# Editing a minibinder against bacteriohemerythrin

Target, bacteriohemerythrin from Solidesulfovibrio: MALLAWSDRLSVNIAEIDNQHHKLVDMVNELHDAMKSGKAETVLMRIVKELKQYAATHFALEEKYMKGNNYPEYQIHKTEHDKFVAKVVQVESDCNKGKCAMSMDILSFLSGWLVNHIKGTDKKYGPFLNNCGIH

Starting minibinder: RHRLRPYEEFADNIIDQAEDAESRREAREQIREALDFMVPQMRREGFSDEEIRAVVDTVRAKADQALQ

Predicted starting complex, target first:
Amino acid sequence: MALLAWSDRLSVNIAEIDNQHHKLVDMVNELHDAMKSGKAETVLMRIVKELKQYAATHFALEEKYMKGNNYPEYQIHKTEHDKFVAKVVQVESDCNKGKCAMSMDILSFLSGWLVNHIKGTDKKYGPFLNNCGIH
Amino acid sequence: RHRLRPYEEFADNIIDQAEDAESRREAREQIREALDFMVPQMRREGFSDEEIRAVVDTVRAKADQALQ
Repeated sequence: MALLAWSDRLSVNIAEIDNQHHKLVDMVNELHDAMKSGKAETVLMRIVKELKQYAATHFALEEKYMKGNNYPEYQIHKTEHDKFVAKVVQVESDCNKGKCAMSMDILSFLSGWLVNHIKGTDKKYGPFLNNCGIH
Repeated sequence: RHRLRPYEEFADNIIDQAEDAESRREAREQIREALDFMVPQMRREGFSDEEIRAVVDTVRAKADQALQ
């Protein structure tokens, strides 16, 4: 059983974005599974790096849709994206200095932040972008 | 020192998500999976048996109330 379950309640009614959200949930579950199995720190760092890279690509897509269609809350939404990226970059920097432990702090942050962002902030753009013809 | 905070936040996040599960069975499985992860992790970090039991009891009480 996965730590985080995908459900239709997470859908923003945009197929490409829903697929990317599903992949991000899968990557948080991968980190959880690796920690549970006692995987080496290098494995945990690789998963976090891959999650960061995928999240950046995903945020770029969302920002392209929001900016390209004049979504009124674009700047507020982008600020949440920037805070996520800043947090993950901070963790990577600590790990590159050889003193990072993949801890409950990062897993708790990722599992809470990501799902709340999808359920709340991302859901707000769904009706707006659907009215612009994006599905 | 709040070494328990990440565990408390993790559990709260999972309980919140379990309230959105499609069935009560899925919700309970999600909570159990979280506890099955948390307890060994807390042992690796050196928490006492008493500390671990208190967290488990709190999570179970919160989950029972949330899923009633």

All structures and effects of sequence changes described here were computed predictions, not measurements.

## Mutant 1: A34L

A34L replaced a helix 2 alanine that only grazed the target's L3. By the model's reckoning, the mutant was a weaker binder than the starting design, which remained the baseline. It could not be placed reliably on the target, so the idea that leucine was too bulky here is only a guess.

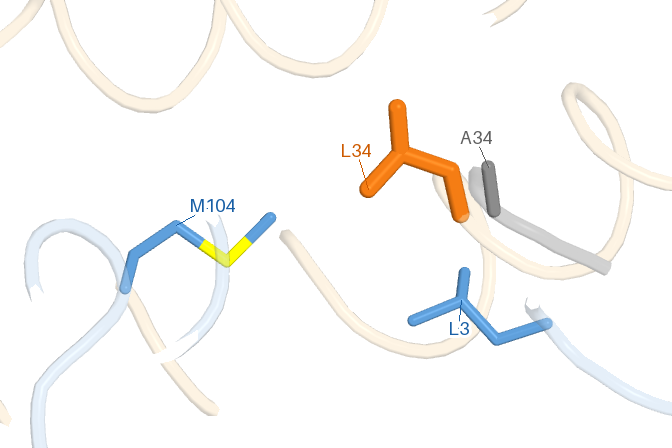
A34L beside target L3 and M104, with the old side chain gray, the new one orange and target residues blue. Each close-up shows one of several predicted models, with close polar atoms joined by dashes; the text goes by what most predictions agree on, which may be fewer bonds.

## Mutant 2: E33H

E33H changed a helix 2 glutamate that lay against target H32 and formed a salt bridge with K36. The edit was predicted to benefit binding and joined the baseline. Histidine gave up the salt bridge but kept the H32 contact, and it reached target M1, hydrogen bonding to its backbone. That contact may have helped, as may removing the negative charge.

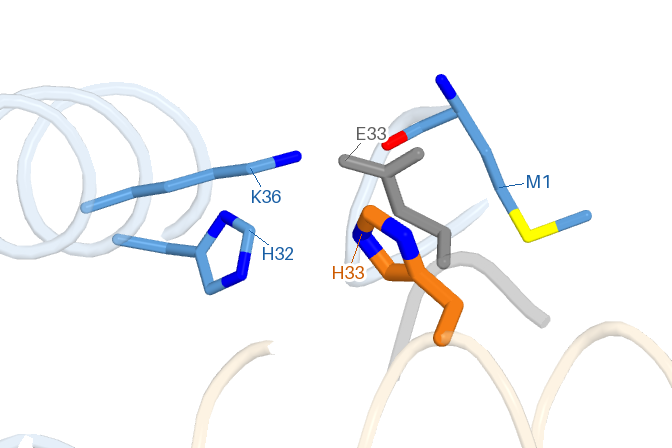
E33H with target M1, H32 and K36.

## Mutant 3: N13T

In helix 1, N13T replaced an asparagine that touched target G112 and hydrogen bonded to the backbone of S108. Modelled binding was essentially unaffected, and the edit was not kept. Threonine lost that bond and rested on target S111 and G112, while binder Q17 gained a hydrogen bond to the backbone of target A5. The losses and gains may have cancelled.

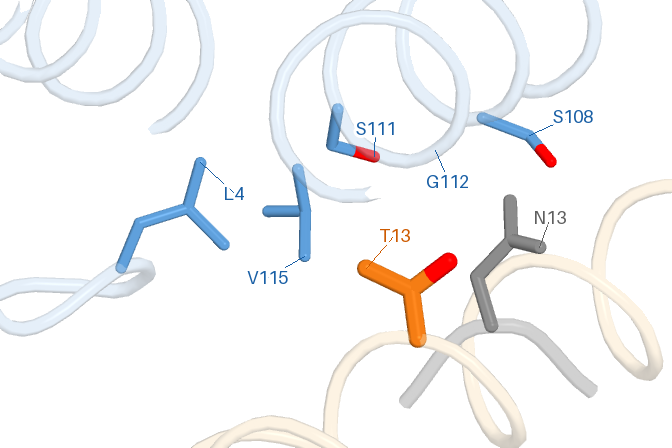
N13T among target L4, S108, S111, G112 and V115.

## Mutant 4: P40D

P40D removed a helix 2 proline that had no consistent contact with the target. Predicted affinity improved, and the edit was carried forward with E33H. The aspartate merely brushed target K36, but binder Q41 and E45 now met target M35 and M102, respectively, while binder I14 left target L3. Proline interrupts helical hydrogen bonding, so replacing it plausibly let helix 2 settle better against the target.

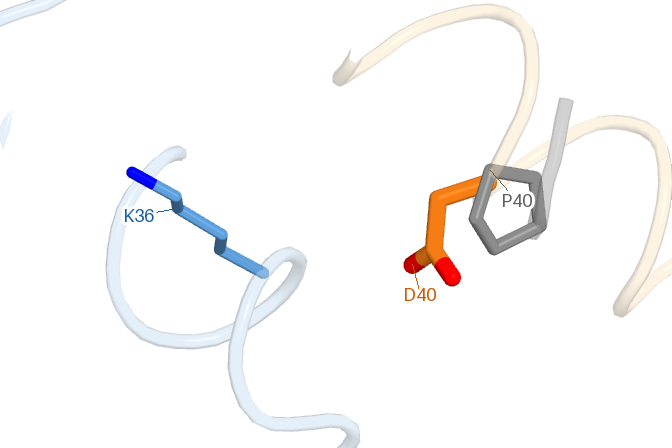
P40D near target K36.

## Mutant 5: D20W

D20W replaced a helix 1 aspartate that leaned on target R9 and formed salt bridges with both R9 and K119. Carrying this edit, the modelled complex appeared less stable than the baseline, so aspartate stayed. Tryptophan touched both residues and made a backbone hydrogen bond with R9, but a neutral ring apparently could not make up for the lost charge pairing.

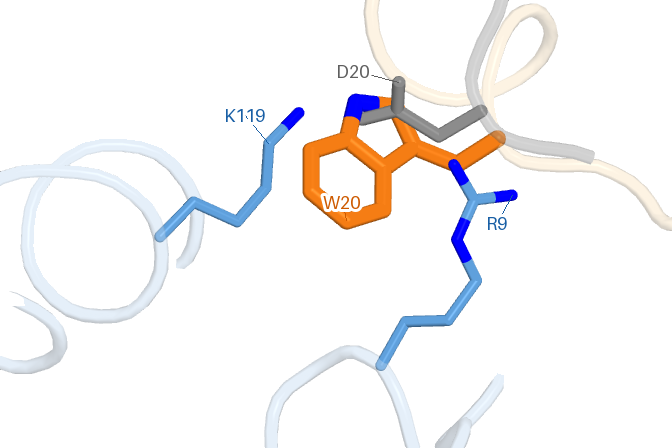
D20W with target R9 and K119.

## Mutant 6: Q17E

Q17E put a charge at a helix 1 position where glutamine had rested on target V115. The model judged this mutant about as good a binder as the baseline, which stood. Glutamate traded the V115 contact for salt bridges with target R9 and K119. These may have added little because the binder already offered acidic partners to that patch.

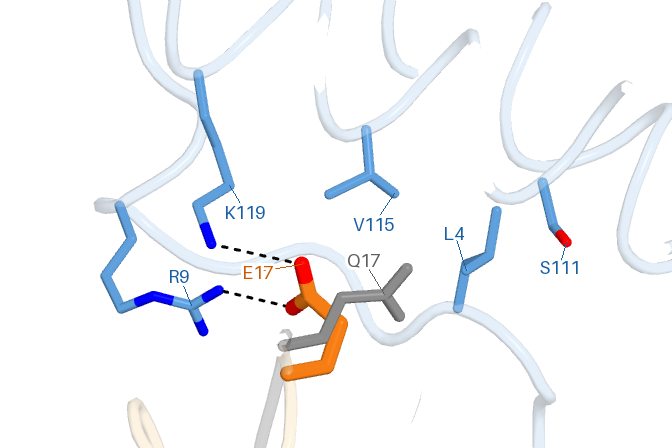
Q17E among target L4, R9, S111, V115 and K119.

## Mutant 7: Y7G

Y7G stripped away a helix 1 side chain that lay against target M104. The edit was predicted to be severely detrimental to binding and was discarded. No dependable arrangement of the complex emerged. Glycine both removes the aromatic surface and tends to loosen a helix, and either could have been responsible.

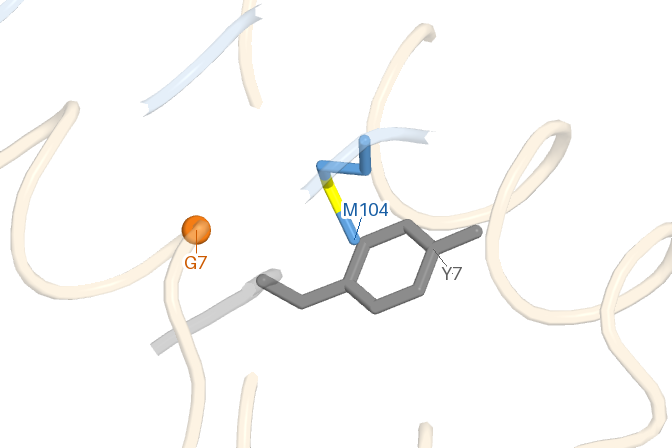
Y7G beside target M104.

## Mutant 8: H33N

H33N replaced the histidine introduced earlier, which by now touched only target M1. Computed binding hardly changed, and histidine was retained. Asparagine also touched M1, although binder D20 no longer packed against target R9. The ring thus seemed dispensable, suggesting that the earlier gain came from reaching M1 or shedding glutamate's charge.

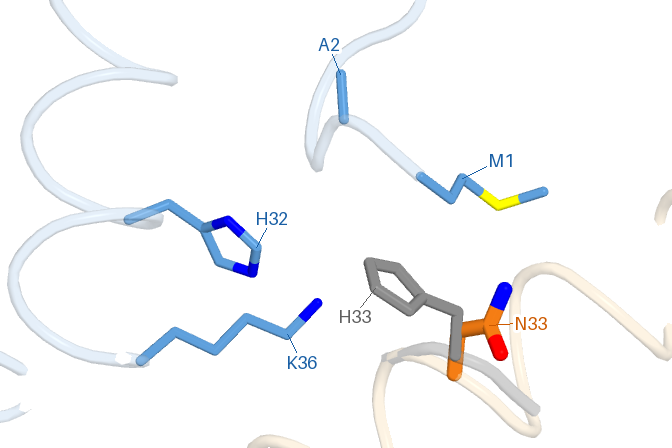
H33N with target M1, A2, H32 and K36.

## Mutant 9: E45G

E45G removed the helix 2 side chain that had come to rest on target M102. Expected affinity was about the same, and the baseline stood. Glycine made no lasting contact with the target, so the M102 interaction was probably peripheral and unlikely to explain the benefit of P40D.

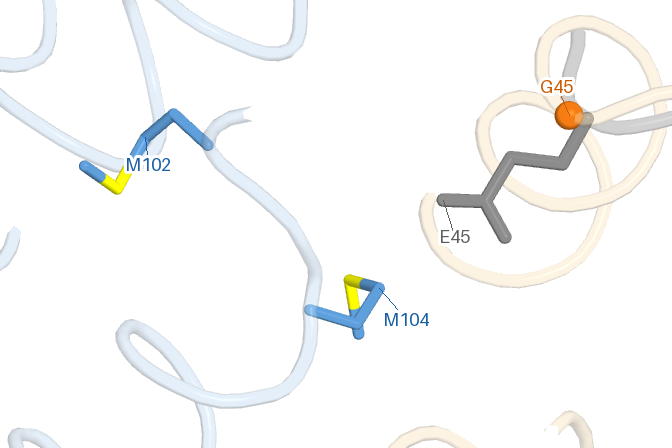
E45G near target M102 and M104.

## Mutant 10: F37L

F37L shrank a helix 2 phenylalanine nestled among target H32, M35, K36, M104 and L107. With leucine there, the predicted complex looked far less stable than the baseline, and the edit was dropped. The model found no convincing placement for the mutant. Leucine is also hydrophobic, so the site presumably depended on the size and flat shape of the ring.

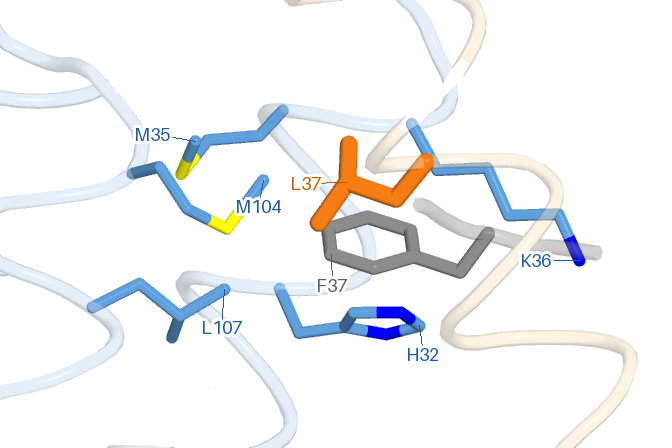
F37L among target H32, M35, K36, M104 and L107.

## Mutant 11: P6Q

Early in helix 1, P6Q replaced a proline that touched target M104 and D105 and made a backbone hydrogen bond with S108. The model rated the mutant a much weaker binder than the baseline, so proline stayed. Glutamine kept the D105 and S108 interactions but lost M104. Elsewhere, binder R44 bonded to the backbone of target M35, and binder E45 left target M102. Unlike the proline at position 40, this one probably supplied useful nonpolar packing, at a place in the helix where its rigidity is easily tolerated.

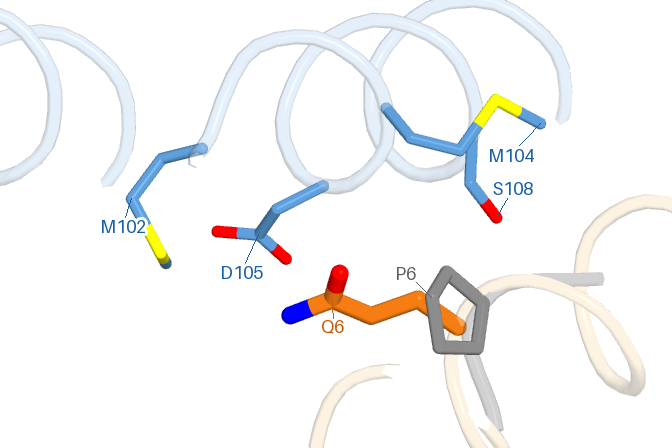
P6Q with target M102, M104, D105 and S108.

## Mutant 12: Q17L/Q30L

Q17L/Q30L changed two glutamines, the first touching target V115 from helix 1 and the second just reaching target M1 from helix 2. Together, the edits were predicted to benefit binding, and both entered the baseline. Binder L17 contacted target L4 as well as V115, and binder L30 met target L3. Binder F10 and N13 both gained contact with target S111, the asparagine forming a hydrogen bond, while F10 lost its backbone bond with target S108. Covering more hydrophobic surface is the likely explanation, although neither leucine was tested alone.

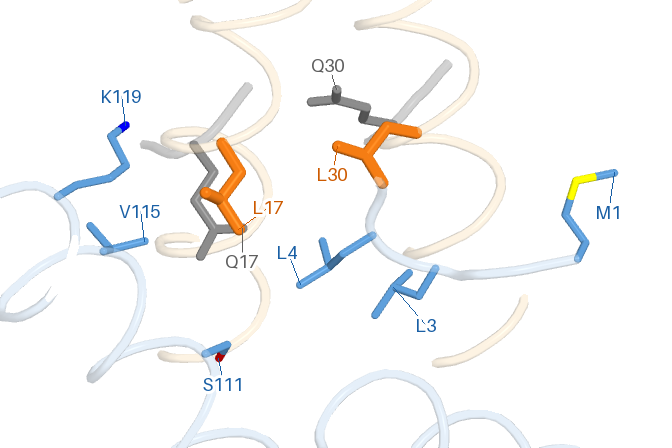
Q17L/Q30L with target M1, L3, L4, S111, V115 and K119.

## Mutant 13: D20T

D20T replaced the aspartate that now lay against target R9 and paired with K119. Predicted binding was sharply diminished, and the edit was rejected. Threonine touched K119 without a salt bridge and lost R9. Contacts shifted along helix 1 too: binder F10 and N13 let go of target S111, despite picking up interactions with target S108 and G112, respectively. Since both a large and a small neutral replacement fared worse, the charge probably mattered.

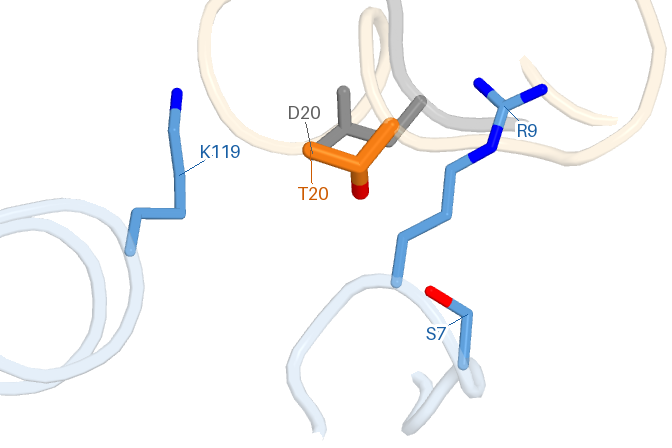
D20T with target S7, R9 and K119.

## Mutant 14: F10Y

F10Y added a hydroxyl to the helix 1 ring surrounded by target L3, M104, L107, S108 and S111. Computed affinity was badly compromised, so phenylalanine remained. Tyrosine kept all those neighbours except S111, and the contacts alone hardly explain so large a drop. Burying a polar hydroxyl in a snug, largely nonpolar site may have been costly.

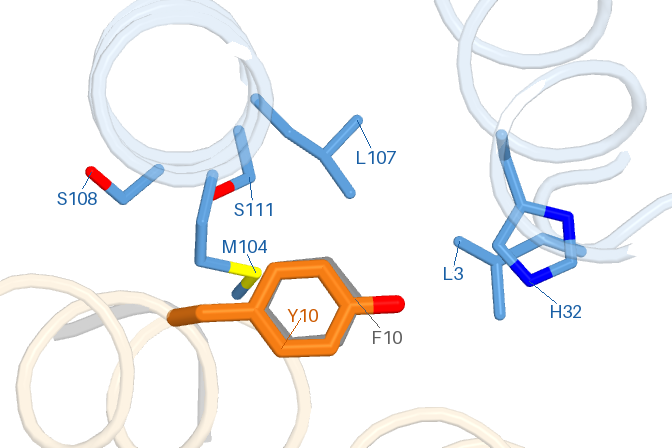
F10Y among target L3, H32, M104, L107, S108 and S111.

## Mutant 15: N13T

N13T came up again, now with the asparagine touching target S111 and V115 and hydrogen bonding to S111. The modelled complex appeared less stable than the baseline, and the edit was left out. Threonine touched target S111, G112 and V115 but made no hydrogen bond. Binder F10 also lost target S111, and binder D16 lost target V115. An edit that had been neutral was now costly, perhaps because asparagine had found a more useful role after the leucines arrived.

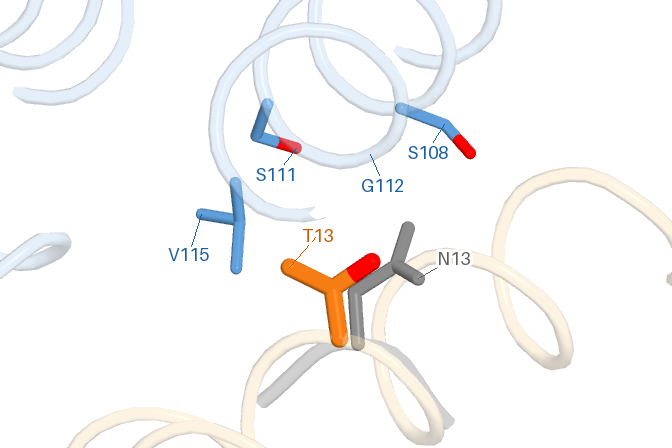
N13T with target S108, S111, G112 and V115.

## Mutant 16: D16E

D16E lengthened a helix 1 acid that touched target V115 and formed a salt bridge with K119. By the model's estimate, the mutant bound about as well as the baseline, which was kept. Glutamate held on to V115 but lost the salt bridge, while binder L17 gained target L114. Either that packing compensated or this bridge contributed little.

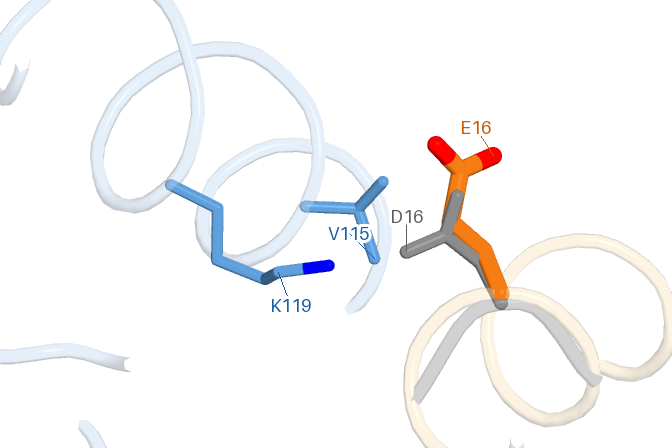
D16E beside target V115 and K119.

## The final design and the target's preferences

The best design carried Q17L/Q30L/E33H/P40D. It was predicted to bind far better than the starting minibinder, with a confidently modelled interface.

Final sequence: RHRLRPYEEFADNIIDLAEDAESRREARELIRHALDFMVDQMRREGFSDEEIRAVVDTVRAKADQALQ

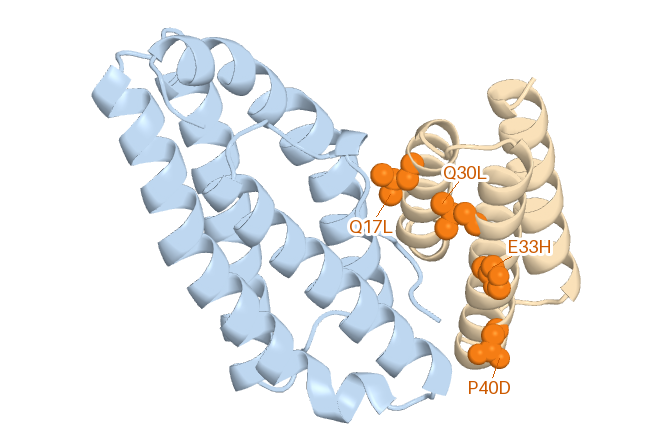
The final complex, with the target pale blue, the binder pale orange and side chains that differ from the start as orange spheres.

The predictions favored a hydrophobic core built on two binder phenylalanines: F10 against target L3, M104 and L107, and F37 against target H32, M35, K36 and L107. Binder P6 and Y7 covered target M104 alongside them. Leucines at binder positions 17 and 30, taken as a pair, extended the nonpolar surface over target L3, L4 and V115.

Around that core, the model preferred asparagine at binder position 13 to hydrogen bond with target S111, and aspartate at 20 to face target R9 and K119. Histidine or asparagine suited binder position 33, and aspartate outdid proline at 40, although neither position made a steady contact in the final complex.

The predictions argued against altering either phenylalanine, even conservatively, removing the packing of binder P6 or Y7, neutralizing D20, or putting leucine at 34. Extra salt bridges from position 17 brought no expected gain. Above all, they favored closely fitted nonpolar side chains, supported by a few well-placed polar ones.